# Side-chain substitutions in a minibinder against bacterial adenine phosphoribosyltransferase

Target, a bacterial adenine phosphoribosyltransferase: MFEETLKFYQNFPKEGINFVDIMPFMQDKEVFTKLIGEIGRHVTAPTVAAPEARAFLFCAPLLTSDSGVTNVVPFRKKGKLPHSGDDLQSIEIMKEYGPDNLYFRKSDIAAGKAEDGIFKIAIIDDVLATGGTAEGIAKALDALTIDVDGKEYGVKVTEFIFLAELDGLYGRNRLEKIAPVHSIAHIR

Starting binder, 66 residues: MINVNSLLELQYGFADLFREEGEEEYIDFLDVFAEKAKQKLEKRGIKTITKEELKEIAEEVKKELF

Predicted structure:
Amino acid sequence: MFEETLKFYQNFPKEGINFVDIMPFMQDKEVFTKLIGEIGRHVTAPTVAAPEARAFLFCAPLLTSDSGVTNVVPFRKKGKLPHSGDDLQSIEIMKEYGPDNLYFRKSDIAAGKAEDGIFKIAIIDDVLATGGTAEGIAKALDALTIDVDGKEYGVKVTEFIFLAELDGLYGRNRLEKIAPVHSIAHIR
Amino acid sequence: MINVNSLLELQYGFADLFREEGEEEYIDFLDVFAEKAKQKLEKRGIKTITKEELKEIAEEVKKELF
């Protein structure tokens, strides 16, 4: 079902790229409902984090699902997140053109639930290729401490969830050193 | 032939190379190899490469970063 829903575009956005299109998941209400349910069965953390943009479309519906997810933390490109003080954090990640930066707010994490001094977070993205983006996010989060009302909290990545995994790029290998990886669909 | 303008093609090329050669320690660095290879090949004005040429680039990157 899920593998059959994916579409592929050759040479987009550039020559030599086989683009995985996940938009068909949102063109059928029953398929989308099943997809959100499947993601929710894998998520154990109350907070999910996702890089922009396509992953956002699959994180927000978790807030209305039967999952335990109560909070969504967006990771965005420069200049997209309002902030004050030392709230904004940046990370360097490996992207298609080489290194780039993503940004997130500590206050978005602090709005979620903590347990035993730790904010647990699942990372969600649409496609797992080499794992560089998700790894960069996870390492930044695992190293983070957040002060809430004079108390210091840690952050722990508990799992990674992807809609589609490109098995031939072995991104799972590096991510599984950090936390379990769940992929809804596998491509080759 | 591998299109050097496609990081994805370079990534798959290095994945196949390292798997075939039994060099699993480099699998976690496919994005690094692809980025460095692209930079080197663009500087040289090269648009496509063979598998043998990819192996040569892999050895250059290994020497520089590992």

The site on the target took in a loop around G16 and I17, the stretch from M94 to E96, T130, and a region running from G168, L169 and Y170 to the helical residues R174 and K177. The binder met it with an N-terminal loop and two helices. All structures and binding changes here were computational predictions, not experimental observations. Each design was made from the running best and compared with it.

## S6A

Binder S6, in the loop before helix 1, lay against target G16 and hydrogen-bonded to its backbone. Applied to the starting binder, S6A was predicted to be highly detrimental to binding.

The variant could not be placed on the target with confidence. Alanine is serine without the hydroxyl, so the lost hydrogen bond was the likely cause. The starting design remained the running best.

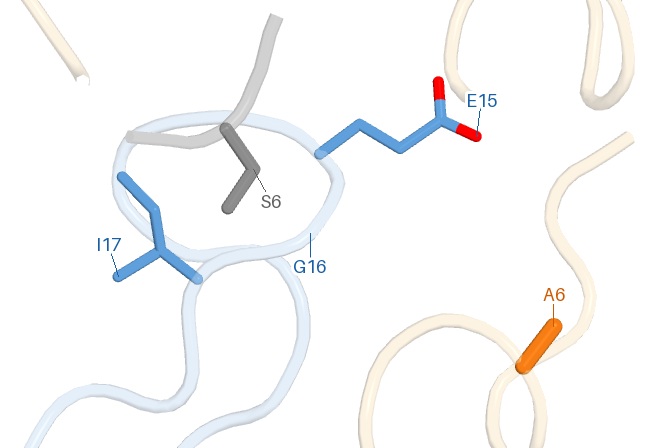
S6A, overlaid on the earlier design's pose, near target E15, G16 and I17, with the old side chain in gray, the new one in orange and target residues in blue. In every panel, a dashed line is a polar contact in that particular model; only those that persist from model to model count as bonds in the text.

## E35Y

Binder E35, in helix 2, rested against target M94. With the running best as the baseline, E35Y raised predicted affinity.

Y35 kept the M94 contact and also reached target G98 and P99. An aromatic ring probably suited this patch better than a carboxylate, since it offers a broad face to methionine, proline and the exposed backbone of a glycine. E35Y was carried forward.

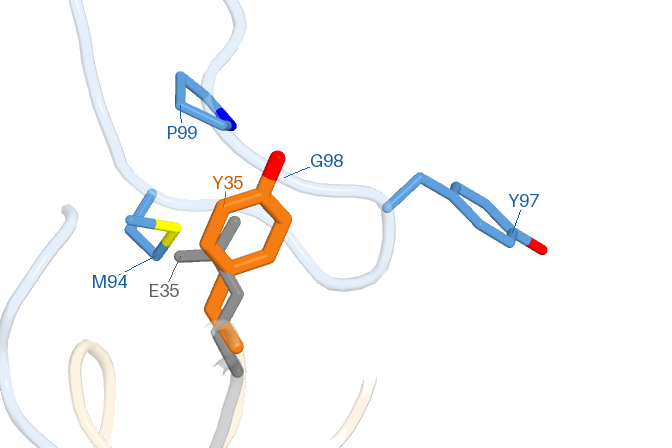
E35Y with target M94, Y97, G98 and P99.

## I27L

Binder I27, in helix 2, sat against target Y170. For I27L, modelled binding improved relative to the running best.

L27 touched the same tyrosine, so the contacts alone did not explain the gain. Leucine branches farther from the backbone than isoleucine, which may have fitted the ring better or favored the helix. The substitution was kept.

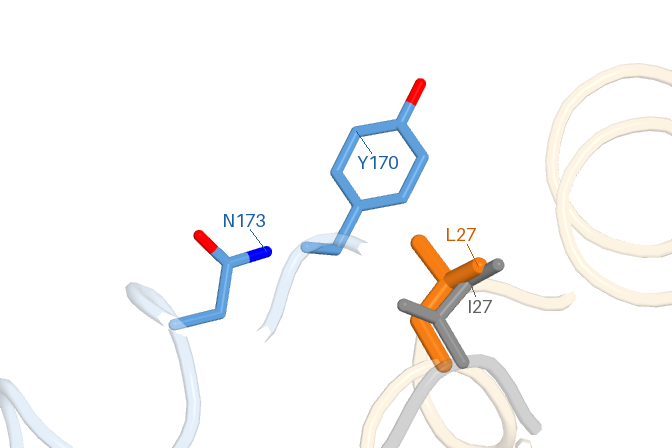
I27L with target Y170 and N173.

## A15L

Binder A15, in helix 1, also touched target Y170. The A15L variant was assessed against the running best, and its predicted binding was judged far worse.

No reliable bound arrangement emerged. With a methyl group already reaching Y170, there was probably too little room for leucine's three extra carbons. The binder kept A15.

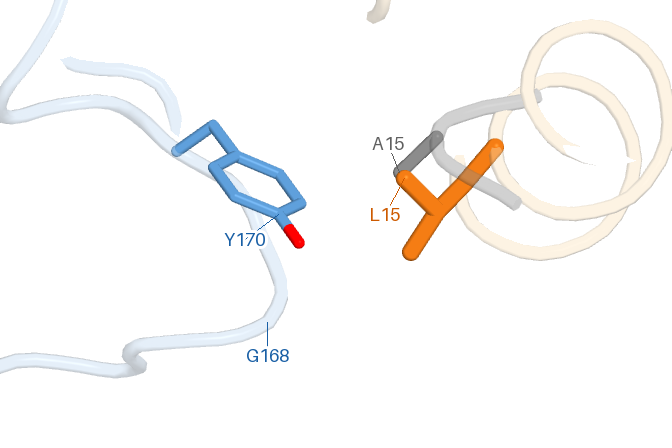
A15L with target G168 and Y170.

## Y12L

Binder Y12, in helix 1, lay over target G168 and L169. What Y12L produced was weaker computed binding.

L12 still contacted both residues. Glycine leaves the backbone open to a flat ring, and the smaller, branched leucine may have covered that surface less well despite being hydrophobic. Y12 was retained.

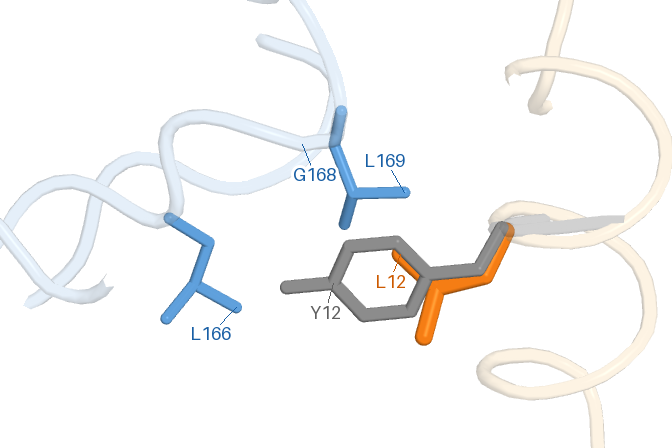
Y12L with target L166, G168 and L169.

## L7N and D28E

Binder L7, in helix 1, contacted target E96. Binder D28, in helix 2, lay against target R174, shared a hydrogen bond with it involving the backbone, and formed a salt bridge with target K177. Given L7N and D28E together, the variant was expected to fall short of the running best in binding.

N7 still touched E96 and gained a backbone-to-backbone hydrogen bond with target G16, while E28 preserved all of the aspartate's interactions. These contacts did not account for the decline, and neither substitution could be singled out. Both were dropped.

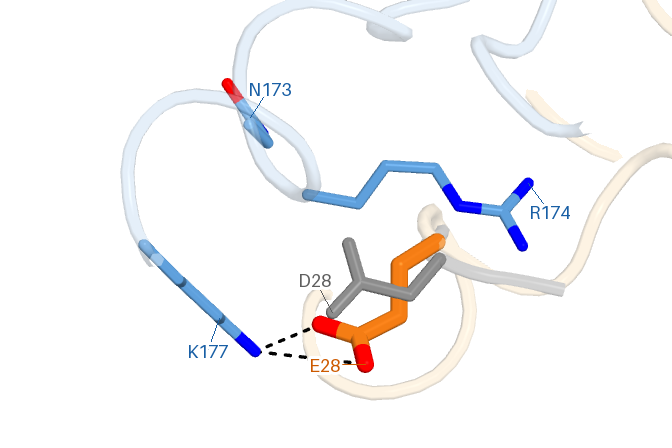
D28E with target N173, R174 and K177.

## L7Y

Binder L7 was again the position changed, with target E96 as its partner. Applied to this binder, L7Y was predicted to be roughly neutral for binding.

Y7 contacted target K95 as well as E96. Both are charged loop residues that may offer a ring little opportunity for burial, which could explain why the wider contact brought no clear benefit. The running best kept L7.

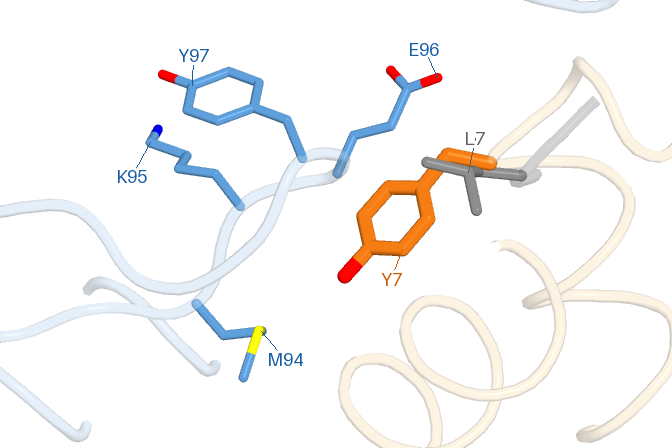
L7Y with target M94, K95, E96 and Y97.

## S6Q

Binder S6 touched target G16 and supplied the hydrogen bond to its backbone. With the running best as the baseline, S6Q lowered predicted affinity sharply.

Q6 remained against G16, but the hydrogen bond was gone. Glutamine can form such bonds, yet its amide probably sat too far out to replace the short hydroxyl. Together with S6A, this suggested that the position needed a polar group at the right distance. S6 stayed.

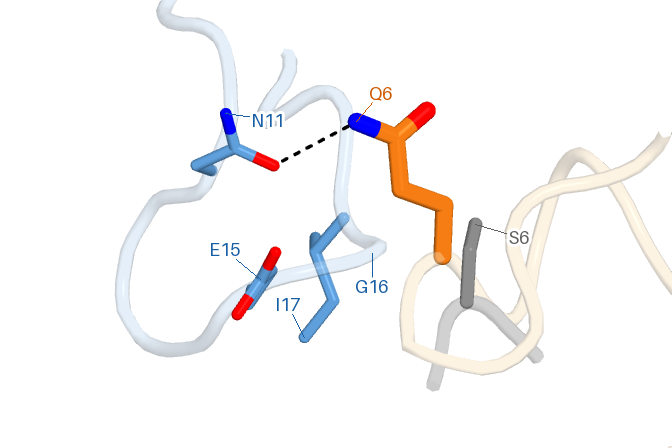
S6Q with target N11, E15, G16 and I17.

## L30Q

Binder L30, in helix 2, made a hydrophobic contact with target L169. For L30Q, modelled binding deteriorated greatly relative to the running best.

The prediction did not settle on a dependable complex. Glutamine likely put a polar amide where a leucine pair had excluded water, without a partner to satisfy it. The substitution was discarded.

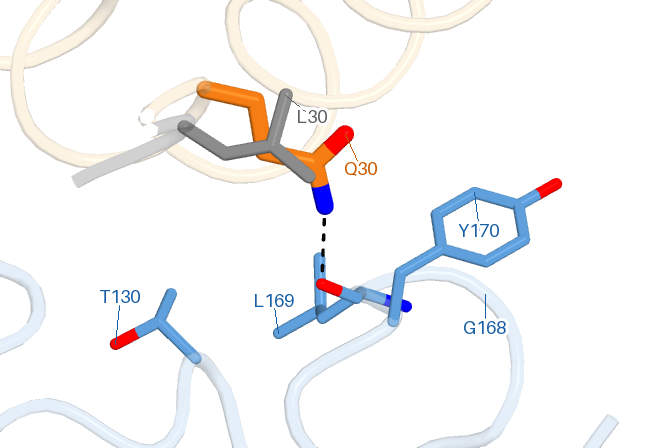
L30Q with target T130, G168, L169 and Y170.

## R19K

Binder R19, in helix 1, had hydrogen-bonded to target Y170. The R19K variant was compared with the running best, and its predicted binding was judged better.

K19 rested against Y170 without that hydrogen bond. Lysine kept the positive charge, and its slimmer aliphatic chain may have settled more easily along the ring. Unlike the bond at binder position 6, this one appeared dispensable. R19K joined E35Y and I27L in the running best.

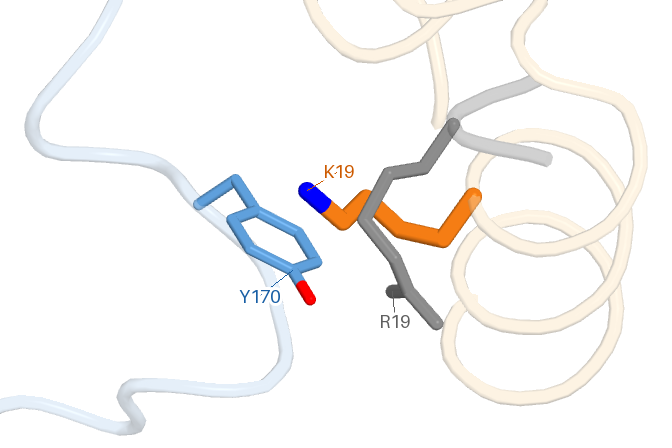
R19K with target Y170.

## L8M

Binder L8, in helix 1, had touched target I17 in the starting design, but in the running best it only grazed target L166 and L169. What L8M produced was essentially unaltered computed binding.

M8 made similarly faint contact with target G16, N18 and L166. Exchanging one hydrophobic side chain for another probably mattered little where neither engaged the target firmly. The running best was unchanged.

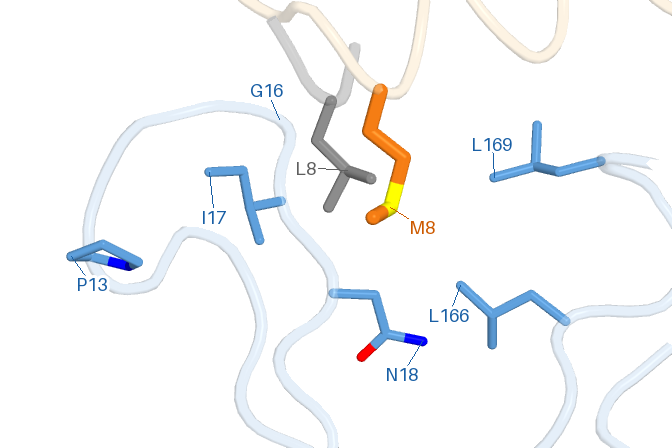
L8M with target P13, G16, I17, N18, L166 and L169.

## Y12K

Binder Y12 covered target G168 and L169. Given Y12K, the variant was expected to fall far short of the running best in binding.

K12 only skimmed those two residues, although binder L8 gained contact with L169. A thin, flexible, charged side chain was likely a poor replacement for a ring on this uncharged patch. The binder kept Y12.

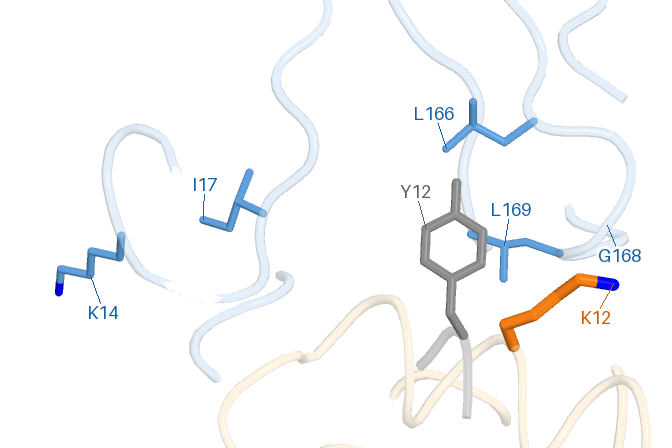
Y12K with target K14, I17, L166, G168 and L169.

## L8K and L30F

Binder L8 lightly brushed target L166 and L169, while binder L30 sat directly against L169. Applied together, L8K and L30F were predicted to be severely detrimental to binding.

The variant's position on the target was left uncertain. Lysine may have brought charge too close to the target's leucines, or phenylalanine may have crowded L169, but the pair did not separate these possibilities. Neither was adopted.

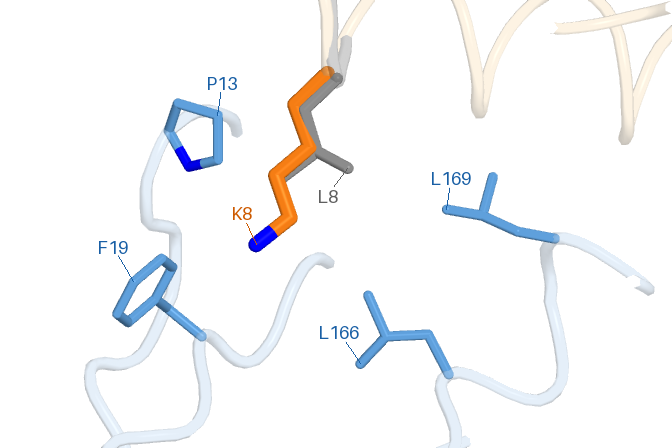
L8K, overlaid on the earlier design's pose, with target P13, F19, L166 and L169.

## A15I and Y35H

Binder A15 touched target Y170, and binder Y35 at this stage spread across target M94, Y97, G98 and P99. With the running best as the baseline, A15I with Y35H lowered predicted affinity by a wide margin.

No trustworthy bound structure was obtained. Crowding at position 15 would have been consistent with A15L, but histidine's smaller, more polar ring could also have weakened the contact at position 35. The two effects could not be told apart, and both substitutions were set aside.

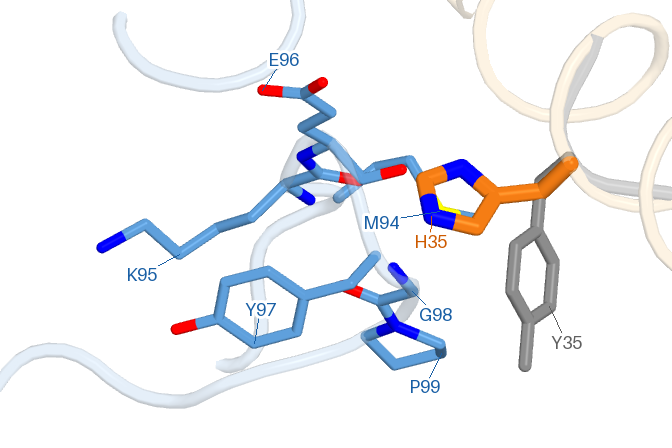
Y35H, overlaid on the earlier design's pose, with target M94 through P99.

## L8M and F33I

Binder L8 had only glancing contact with target L166 and L169, and binder F33, in helix 2, had no consistent contact with the target. For L8M with F33I, modelled binding improved relative to the running best.

M8 grazed target N18, E96 and L166, and I33 made no lasting target contact either, so the contacts offered no clear explanation. L8M alone had been neutral on the same background, which pointed to F33I or to the combination, perhaps acting through the packing of the binder's own helices. Both were carried forward.

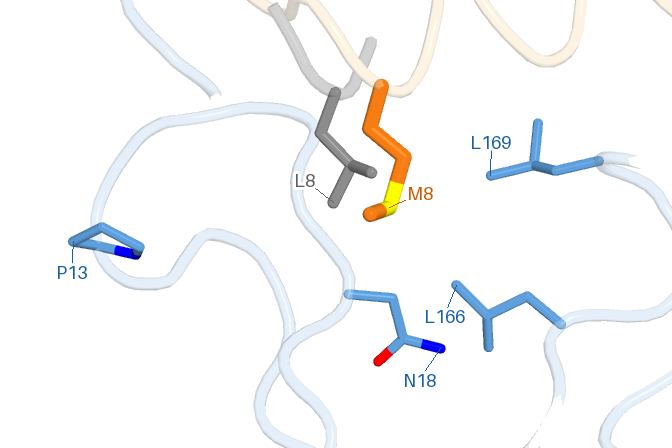
L8M with target P13, N18, L166 and L169.

## Y12R

Binder Y12 still lay against target G168 and L169. The Y12R variant was assessed against the running best, and its predicted binding was judged worse.

R12 held both contacts, and binder M8 gained firmer contact with target L166. Arginine's planar end may have partly imitated the ring, but with an added charge. As leucine and lysine had also done worse, the patch seemed to prefer a broad, uncharged face. Y12 was retained.

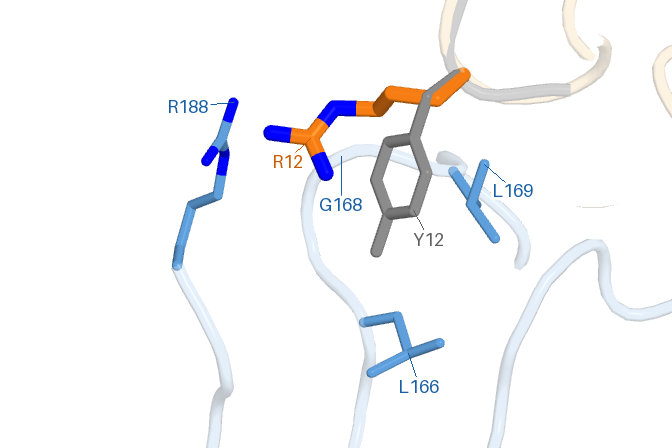
Y12R with target L166, G168, L169 and R188.

## The resulting binder

The best design overall carried L8M, R19K, I27L, F33I and E35Y. It was predicted to bind far better than the starting binder, and its interface was modelled with confidence.

Final binder: MINVNSLMELQYGFADLFKEEGEEEYLDFLDVIAYKAKQKLEKRGIKTITKEELKEIAEEVKKELF

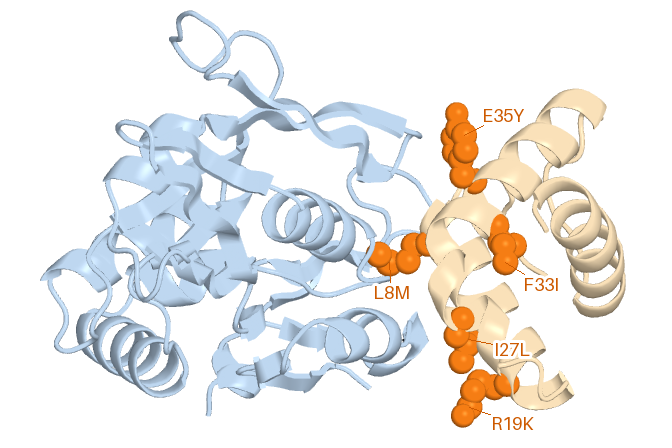
The whole final complex, with the target in pale blue, the binder in pale orange and the side chains that differ from the start as orange spheres.

## What this target wants from a binder

The predictions favored close, largely nonpolar coverage of target G168, L169 and Y170. That meant a tyrosine at binder position 12 over G168 and L169, a leucine at 30 against L169, and a small alanine at 15 beside Y170, flanked by lysine at 19 and leucine at 27. They also favored tyrosine at binder position 35 across target M94, G98 and P99, and serine at 6 to hydrogen-bond with the backbone of target G16.

Binder D28 and D31 formed salt bridges with target K177 and R174, respectively, suggesting that acidic side chains suited those positions, though neither was varied alone. Binder positions 7 and 8 were more forgiving, accepting tyrosine and methionine, respectively. Isoleucine at 33 was favored alongside M8 despite lying away from the target.

The predictions argued against losing the serine hydrogen bond at binder position 6, adding bulk at 15, putting a polar side chain at 30, or replacing the ring at 12 with an aliphatic or charged group.